User: The target is DUF370 domain-containing protein: MFIHLGGDVIIRSKEIIAILDRDVGDMSVITKDYLKSEKERKKCTVISQDFTKSIVITDEVVYLSPVSSLTLNKRAQAVSELELQLSTEED

The starting minibinder is: SPGFTLFTPDGNNVSERKMEELRRKAARNDREPVELAPGMSARAVRLSERTAVLIRLRNGRPILAFEMELPQ

Here is the predicted structure of the unmutated complex.
């Protein structure tokens, strides 16, 4: 299933390793160093040059998304619930 | 809240129960990995009385490291 990250960027929910609130990167030296390293090792896609509200980590790409982590998590949860319903609809 | 959400390979959020297990293990300095989902594990390494780093493992190799708060 697909999740819209903002702009023209759509990814599969199965690609997502983690979604971070942007503020978490500013709270911790260890998290900041990790993100800096990941952005250097991976392709980093900035979806909106105007602002970033969340960071979406996949195996190949780090996305800087203008959509909040709360909204992205809600989108991911809704997709997973639909998939569960389809697999168990005889209930 | 740790300010991050982990995902399983199936595209689901890692359960709060599993996240709490990691926090408890870190609080007692237990570095043994927790299986978060089939084929996915993580461990927590205590940094201080209030913080730990969560490390996700894939095939025994660290692929993700985030700081989290301990429940004290």
């Amino acid at each position: 299933m697909f999740i819209h990250l903002g702009g023209d960027v759509i990814i599969r929910s199965k690609e997502i390793i983690a979604i971070l609130d942007r503020d978490v990167g500013d709270m911790s030296v260890i998290t900041k160093d990790y993100l800096k390293s990941e952005k250097e090792r991976k392709k980093c896609t900035v979806i909106s040059q105007d602002f970033t509200k969340s960071i979406v980590i996949t195996d190949e790409v780090v996305y800087l998304s203008p959509v909040s982590s709360l909204t992205l998590n809600k989108r991911a949860q809704a997709v997973s619930e639909l998939e569960l319903q389809l697999s168990t609809e005889e209930d | 809240s740790p300010g991050f959400t982990l995902f399983t390979p199936d595209g689901n959020n890692v359960s709060e129960r599993k996240m709490e297990e990691l926090r408890r293990k870190a609080a007692r300095n237990d570095r043994e990995p927790v299986e978060l989902a089939p084929g996915m594990s993580a461990r927590a390494v205590r940094l201080s009385e209030r913080t730990a780093v969560l490390i996700r493992l894939r095939n025994g190799r660290p692929i993700l490291a985030f700081e989290m708060e301990l429940p004290q």

Every structure and binding verdict here comes from computation, not measurement.

How would R to Y at position 58 and F to N at 66 change the binder's engagement?

Reply: R58 forms a salt bridge with target D59, and F66 rests against target A18, L20 and Y34. Predicted engagement weakens greatly, with no reliable pose. Losing a charge pair and a hydrophobic anchor together may explain it.

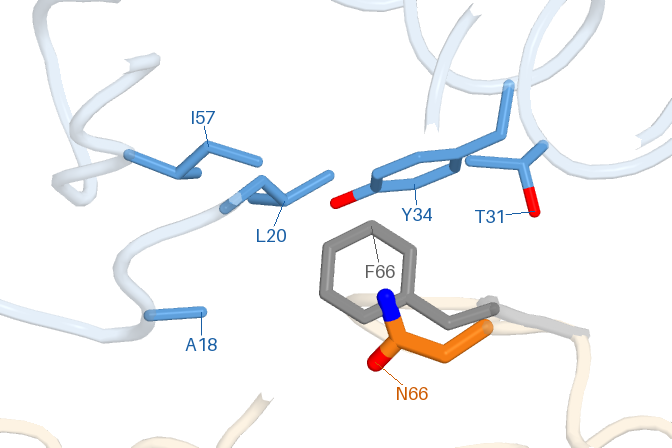
F to N at 66 is overlaid on the earlier pose, with the old side chain gray, the new orange, and target residues, including A18, L20 and Y34, blue. In every panel, a dashed line is a polar contact in that particular model; only those that persist from model to model count as bonds in the text.

User: Would F to L at position 7 and E to V at 67 be worth keeping?

Reply: F7 contacts target I16, I19 and A76 and pairs backbones with I17; E67 hydrogen-bonds to target S28 and T31. No, predicted binding declines sharply, and placement is uncertain. Leucine probably fills less space, while valine's side chain cannot hydrogen-bond.

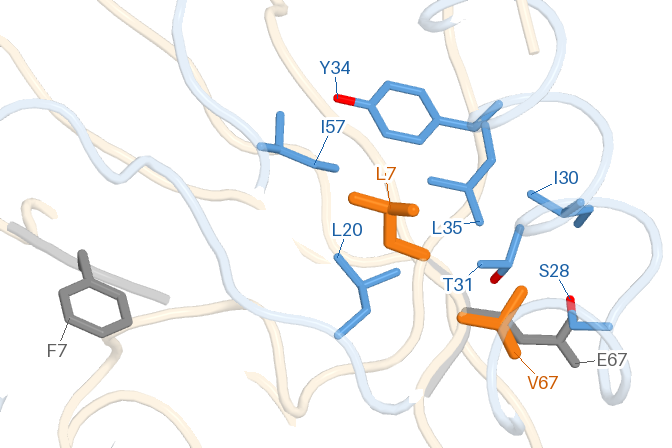
F to L at 7 and E to V at 67 are overlaid on the earlier pose, with target L20, S28 and T31.

User: Does F to Y at position 4 with I to A at 63 make a poorer binder?

Reply: F4 lies against target L20, and I63's backbone hydrogen-bonds to target Y34. Yes, it is predicted to be far poorer, without a dependable pose. The added hydroxyl may suit a greasy contact badly, or alanine may loosen its strand.

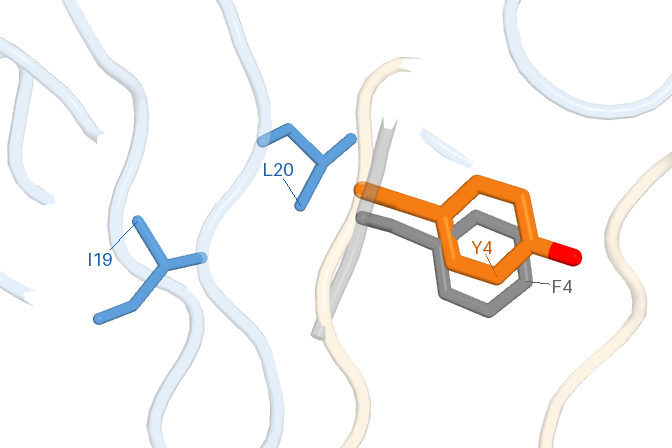
F to Y at 4 appears with target I19 and L20.

User: My colleague thinks G to P at position 3 with T to D at 5 binds more poorly. Is that true?

Reply: G3 and T5 pair backbones with target D21 and I19 respectively, and T5 also hydrogen-bonds to target N73. Yes, modelled binding is much weaker, with no settled pose. Proline lacks an amide hydrogen and aspartate disfavors strands, so the pairing may break.

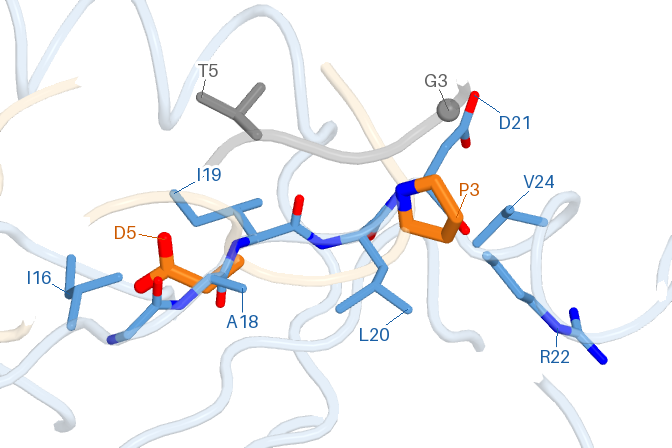
G to P at 3 and T to D at 5 are overlaid on the earlier pose, with target I19 and D21.

User: How would G to W at position 3 and D to Y at 10 change engagement?

Reply: Both sit in loops, G3 bonding to target D21 and D10 grazing target K14. Computed engagement falls steeply. No trustworthy pose emerges, though the large rings may simply lack room.

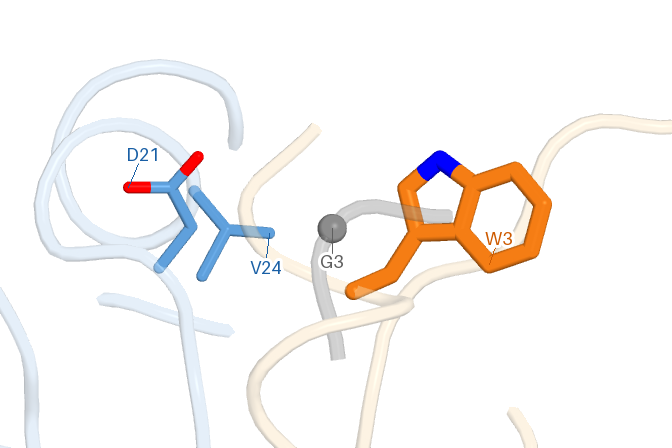
G to W at 3 is overlaid on the earlier pose, with target D21 and V24.

User: Are G to N at position 11 and I to V at 63 worth adopting?

Reply: The backbones of G11 and I63 hydrogen-bond to target S80 and Y34 respectively. No, predicted binding drops heavily, leaving the contacts uncertain. The binder's loop may need glycine's flexibility.

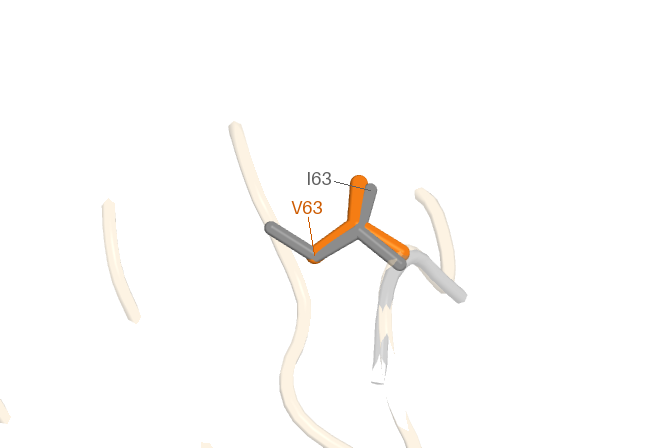
I to V at 63 is overlaid on the earlier pose, with no target residue near enough to draw.

User: Is the variant with I to V at position 63 and L to P at 64 a poorer binder?

Reply: Both meet target Y34, I63 by a backbone hydrogen bond and L64 by packing. Yes, it is predicted to be poorer, and its placement is unresolved. Proline plausibly distorts this binder strand.

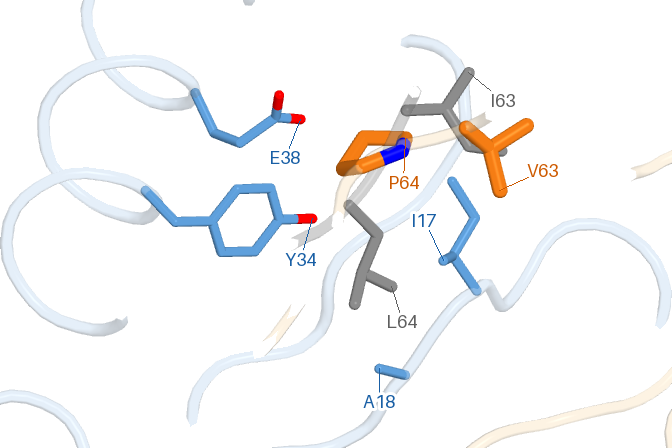
I to V at 63 and L to P at 64 appear with target I17, A18 and Y34.

User: My colleague expects weaker binding from L to N at position 64 with A to S at 65. Do you agree?

Reply: Both strand residues press against target Y34. Yes, computed binding is weaker, with no reliable pose. Polar side chains probably cover that aromatic ring less well.

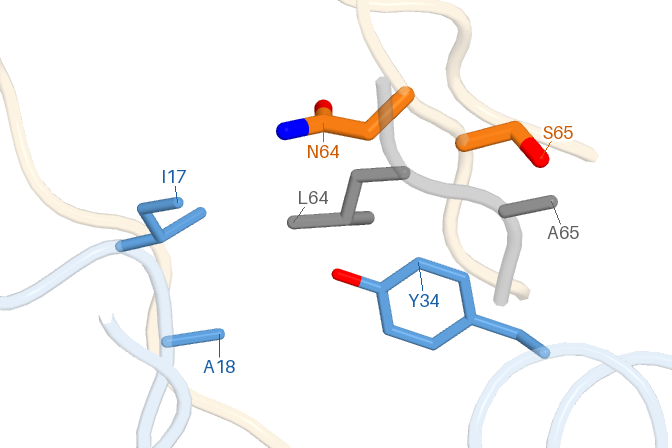
L to N at 64 and A to S at 65 appear with target I17, A18 and Y34.

User: What would L to G at position 47 and E to K at 67 do to engagement?

Reply: L47 brushes target I30 from a loop, and E67 bonds to target S28 and T31. Predicted engagement weakens greatly, and the pose is doubtful. Reversing the charge may upset those bonds, or glycine may slacken the loop.

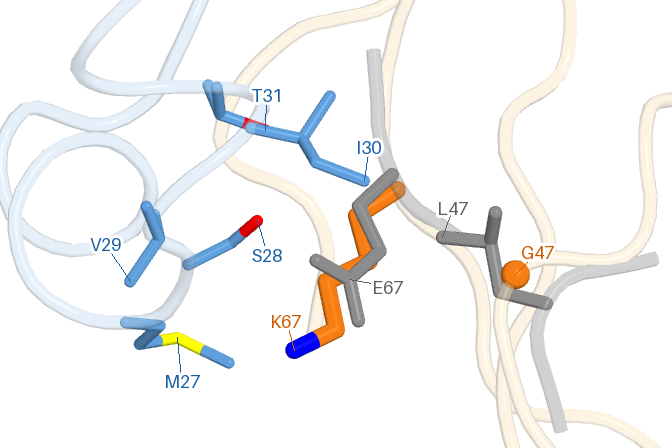
L to G at 47 and E to K at 67 are overlaid on the earlier pose, with target S28, I30 and T31.

User: Would F to L at position 7 be worth keeping alongside G to N at 11?

Reply: F7 nestles among target I16, I19 and A76, while G11 bonds to target S80. No, modelled binding declines sharply, without a firm pose. Lost packing or loop strain could be responsible, but neither mutation is tested alone.

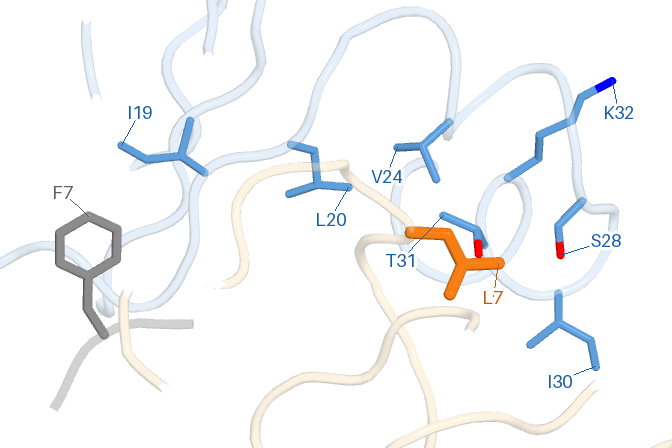
F to L at 7 is overlaid on the earlier pose, with target I19, L20 and V24.

User: Does L to V at position 6 with R to L at 56 bind more poorly than the incumbent?

Reply: In the incumbent, still the starting design, L6 skims target I17 and A18, and R56 skims I17. No, predicted binding improves, and both mutations carry forward.

Both new side chains still touch only lightly. Elsewhere, binder N13 replaces T5 in hydrogen-bonding to target N73, binder I63 meets target I17, and binder L64's backbone bonds to target Y34, while binder F66 loses target A18 and Y34. Leucine may suit the nonpolar I17 better than arginine does, but the contacts offer no clear explanation.

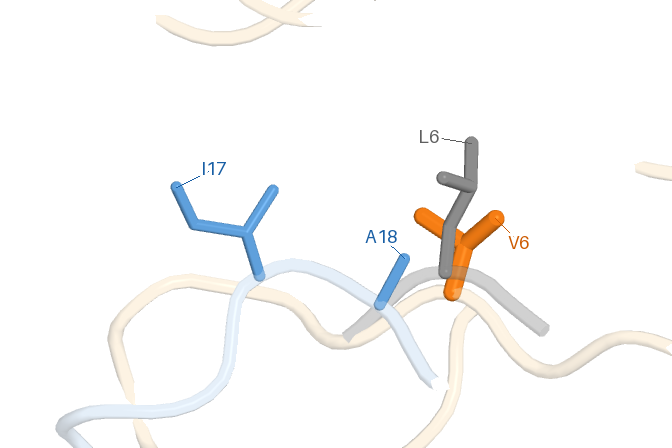
L to V at 6 appears with target I17 and A18.

User: My colleague suspects that V to Y at both positions 6 and 53 weakens binding. Does it?

Reply: V6 grazes target I17 and A18, and V53 sits against target I30. Yes, predicted binding falls far below the new incumbent's, with no dependable pose. Tyrosine may be too bulky at either strand site.

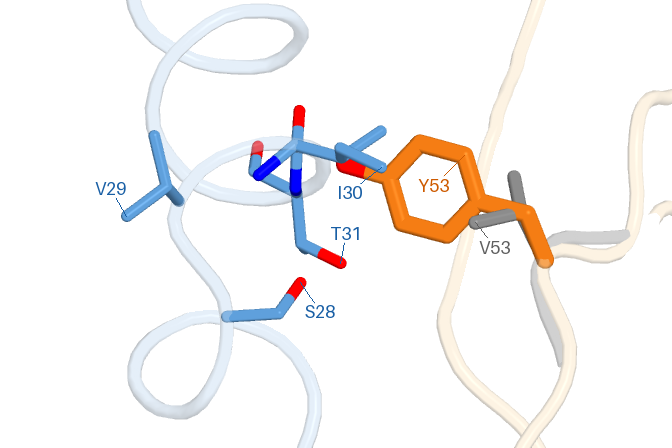
V to Y at 53 is overlaid on the earlier pose, with target S28 through T31.

User: How would V to F at position 6 and E to D at 67 affect engagement?

Reply: V6 lightly touches target I17 and A18; E67 bonds to target S28 and T31. Computed engagement is much weaker, and placement is unclear. The ring may crowd its neighbors, or the shorter aspartate may not reach target S28.

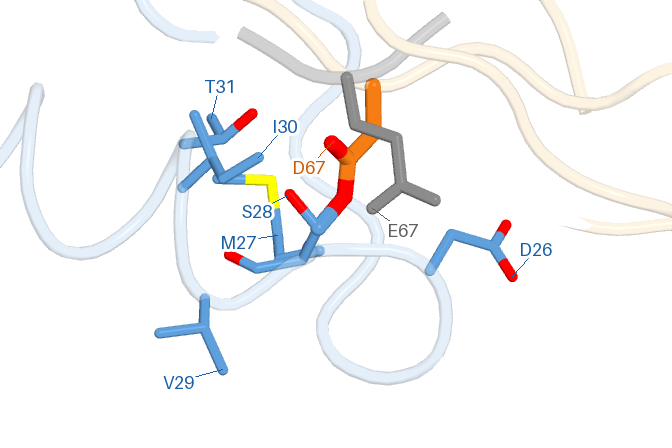
E to D at 67 appears with target S28 and T31.

User: Would R to T at position 58 and L to A at 64 be worth retaining?

Reply: R58 pairs with target D59, while L64 contacts target Y34 and I57. No, predicted binding deteriorates badly, with no settled pose. The shorter side chains probably sacrifice both the salt bridge and hydrophobic cover.

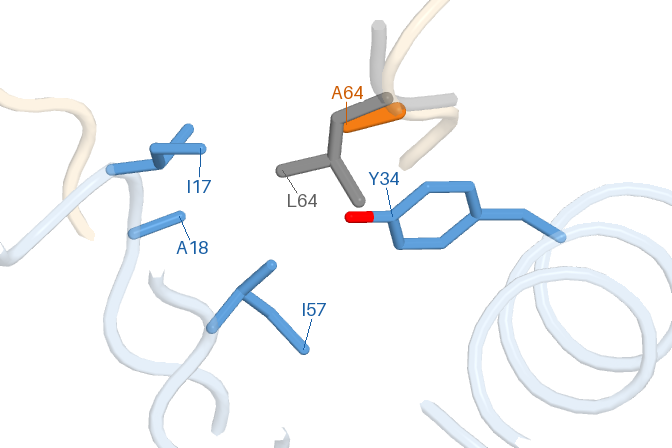
L to A at 64 appears with target Y34 and I57.

User: Does G to N at position 11 with A to I at 65 give a poorer binder?

Reply: G11 now just brushes target S13 and K14, and A65 lies against target Y34. Yes, it is predicted to be far poorer, its pose uncertain. Every variant with N11 fares badly, suggesting a need for glycine, though isoleucine's bulk could also matter.

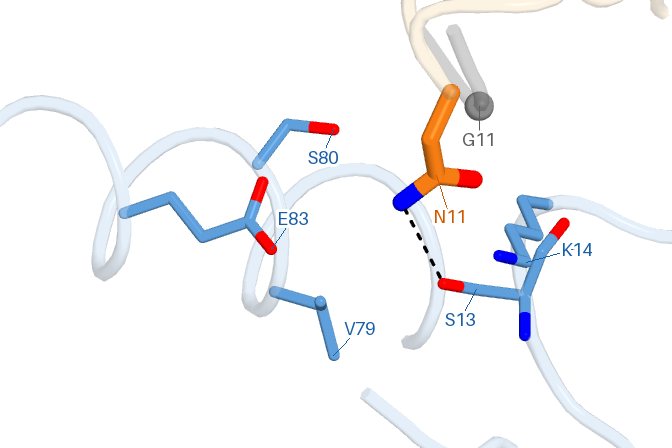
G to N at 11 appears with target S13, K14 and S80.

User: My colleague believes V to L at position 6 with F to L at 66 binds more poorly. Is that so?

Reply: V6 skims target I17 and A18, and F66 now contacts target L20, V24 and T31. No, modelled binding is stronger, and this variant becomes the incumbent.

The restored L6 remains peripheral, while L66 fits against target L20, T31 and Y34. Binder T5 regains its bond to target N73 from binder N13, and binder G11 and N12 bond to target S80 again. Binder L64 loses its bond to target Y34 and its contact with I57. Leucine may fit this hydrophobic patch better than a rigid ring, though the two mutations' effects cannot be separated.

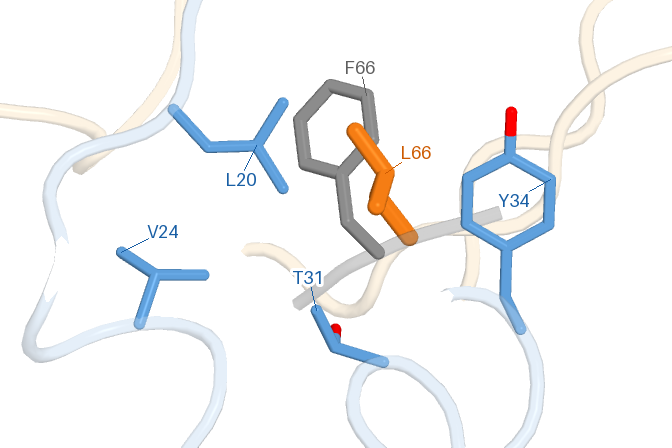
F to L at 66 appears with target L20, V24, T31 and Y34.

User: How would T to Y at position 5 and N to P at 13 change engagement?

Reply: T5 pairs backbones with target I19 and hydrogen-bonds to target N73; the loop residue N13 has no steady partner. Predicted engagement strengthens, and both mutations are kept.

Y5 preserves the backbone pairing and trades the other bond for packing against target S69, L70 and N73. P13 settles against target A76 and Q77. Binder G11 loses target S80, and binder I63 loses target I17 and Y34. Broader coverage of the target's helix probably outweighs these losses, with neither mutation credited alone.

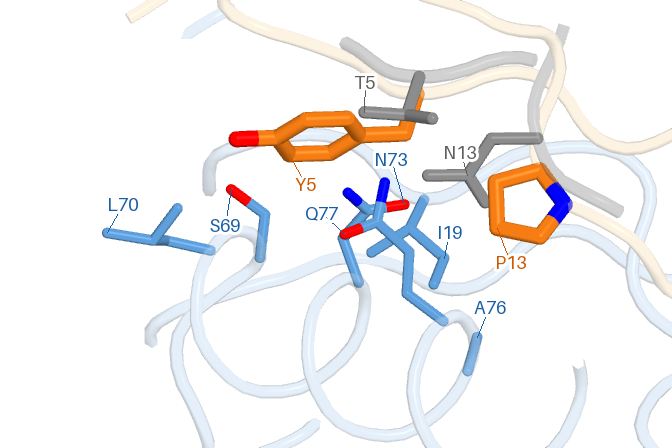
T to Y at 5 and N to P at 13 appear with target I19, S69, L70, N73, A76 and Q77.

User: Which design is best overall, and what does this target want?

Reply: That last variant, differing from the start by Y5, P13, L56 and L66, has far better predicted binding than the starting design: SPGFYLFTPDGNPVSERKMEELRRKAARNDREPVELAPGMSARAVRLSERTAVLILLRNGRPILALEMELPQ

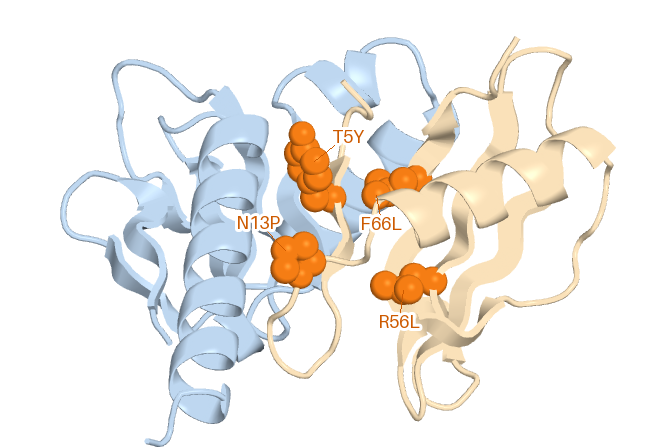
The final complex shows the target pale blue, the binder pale orange, and side chains that differ from the start as orange spheres.

The predictions favor a binder whose G3, Y5 and F7 pair backbones with target D21, I19 and I17. They favor rings at binder positions 5, 7 and 13 to cover the target's helix, with polar N12 bonding to target S80. Nonpolar binder side chains supply most other packing: F4 and L66 on target L20, L64 and L66 on target Y34, and L47 and V53 on target I30. Binder R58 offers a positive charge to target D59, and E67 a long hydrogen-bond acceptor to target S28.

Because the mutations come in pairs, the cautions are tentative. The predictions disfavor replacing the binder's G3, G11, R58 or E67, shrinking F7, putting aromatics at 6 or 53, proline at 64, or polar side chains at 64 through 66.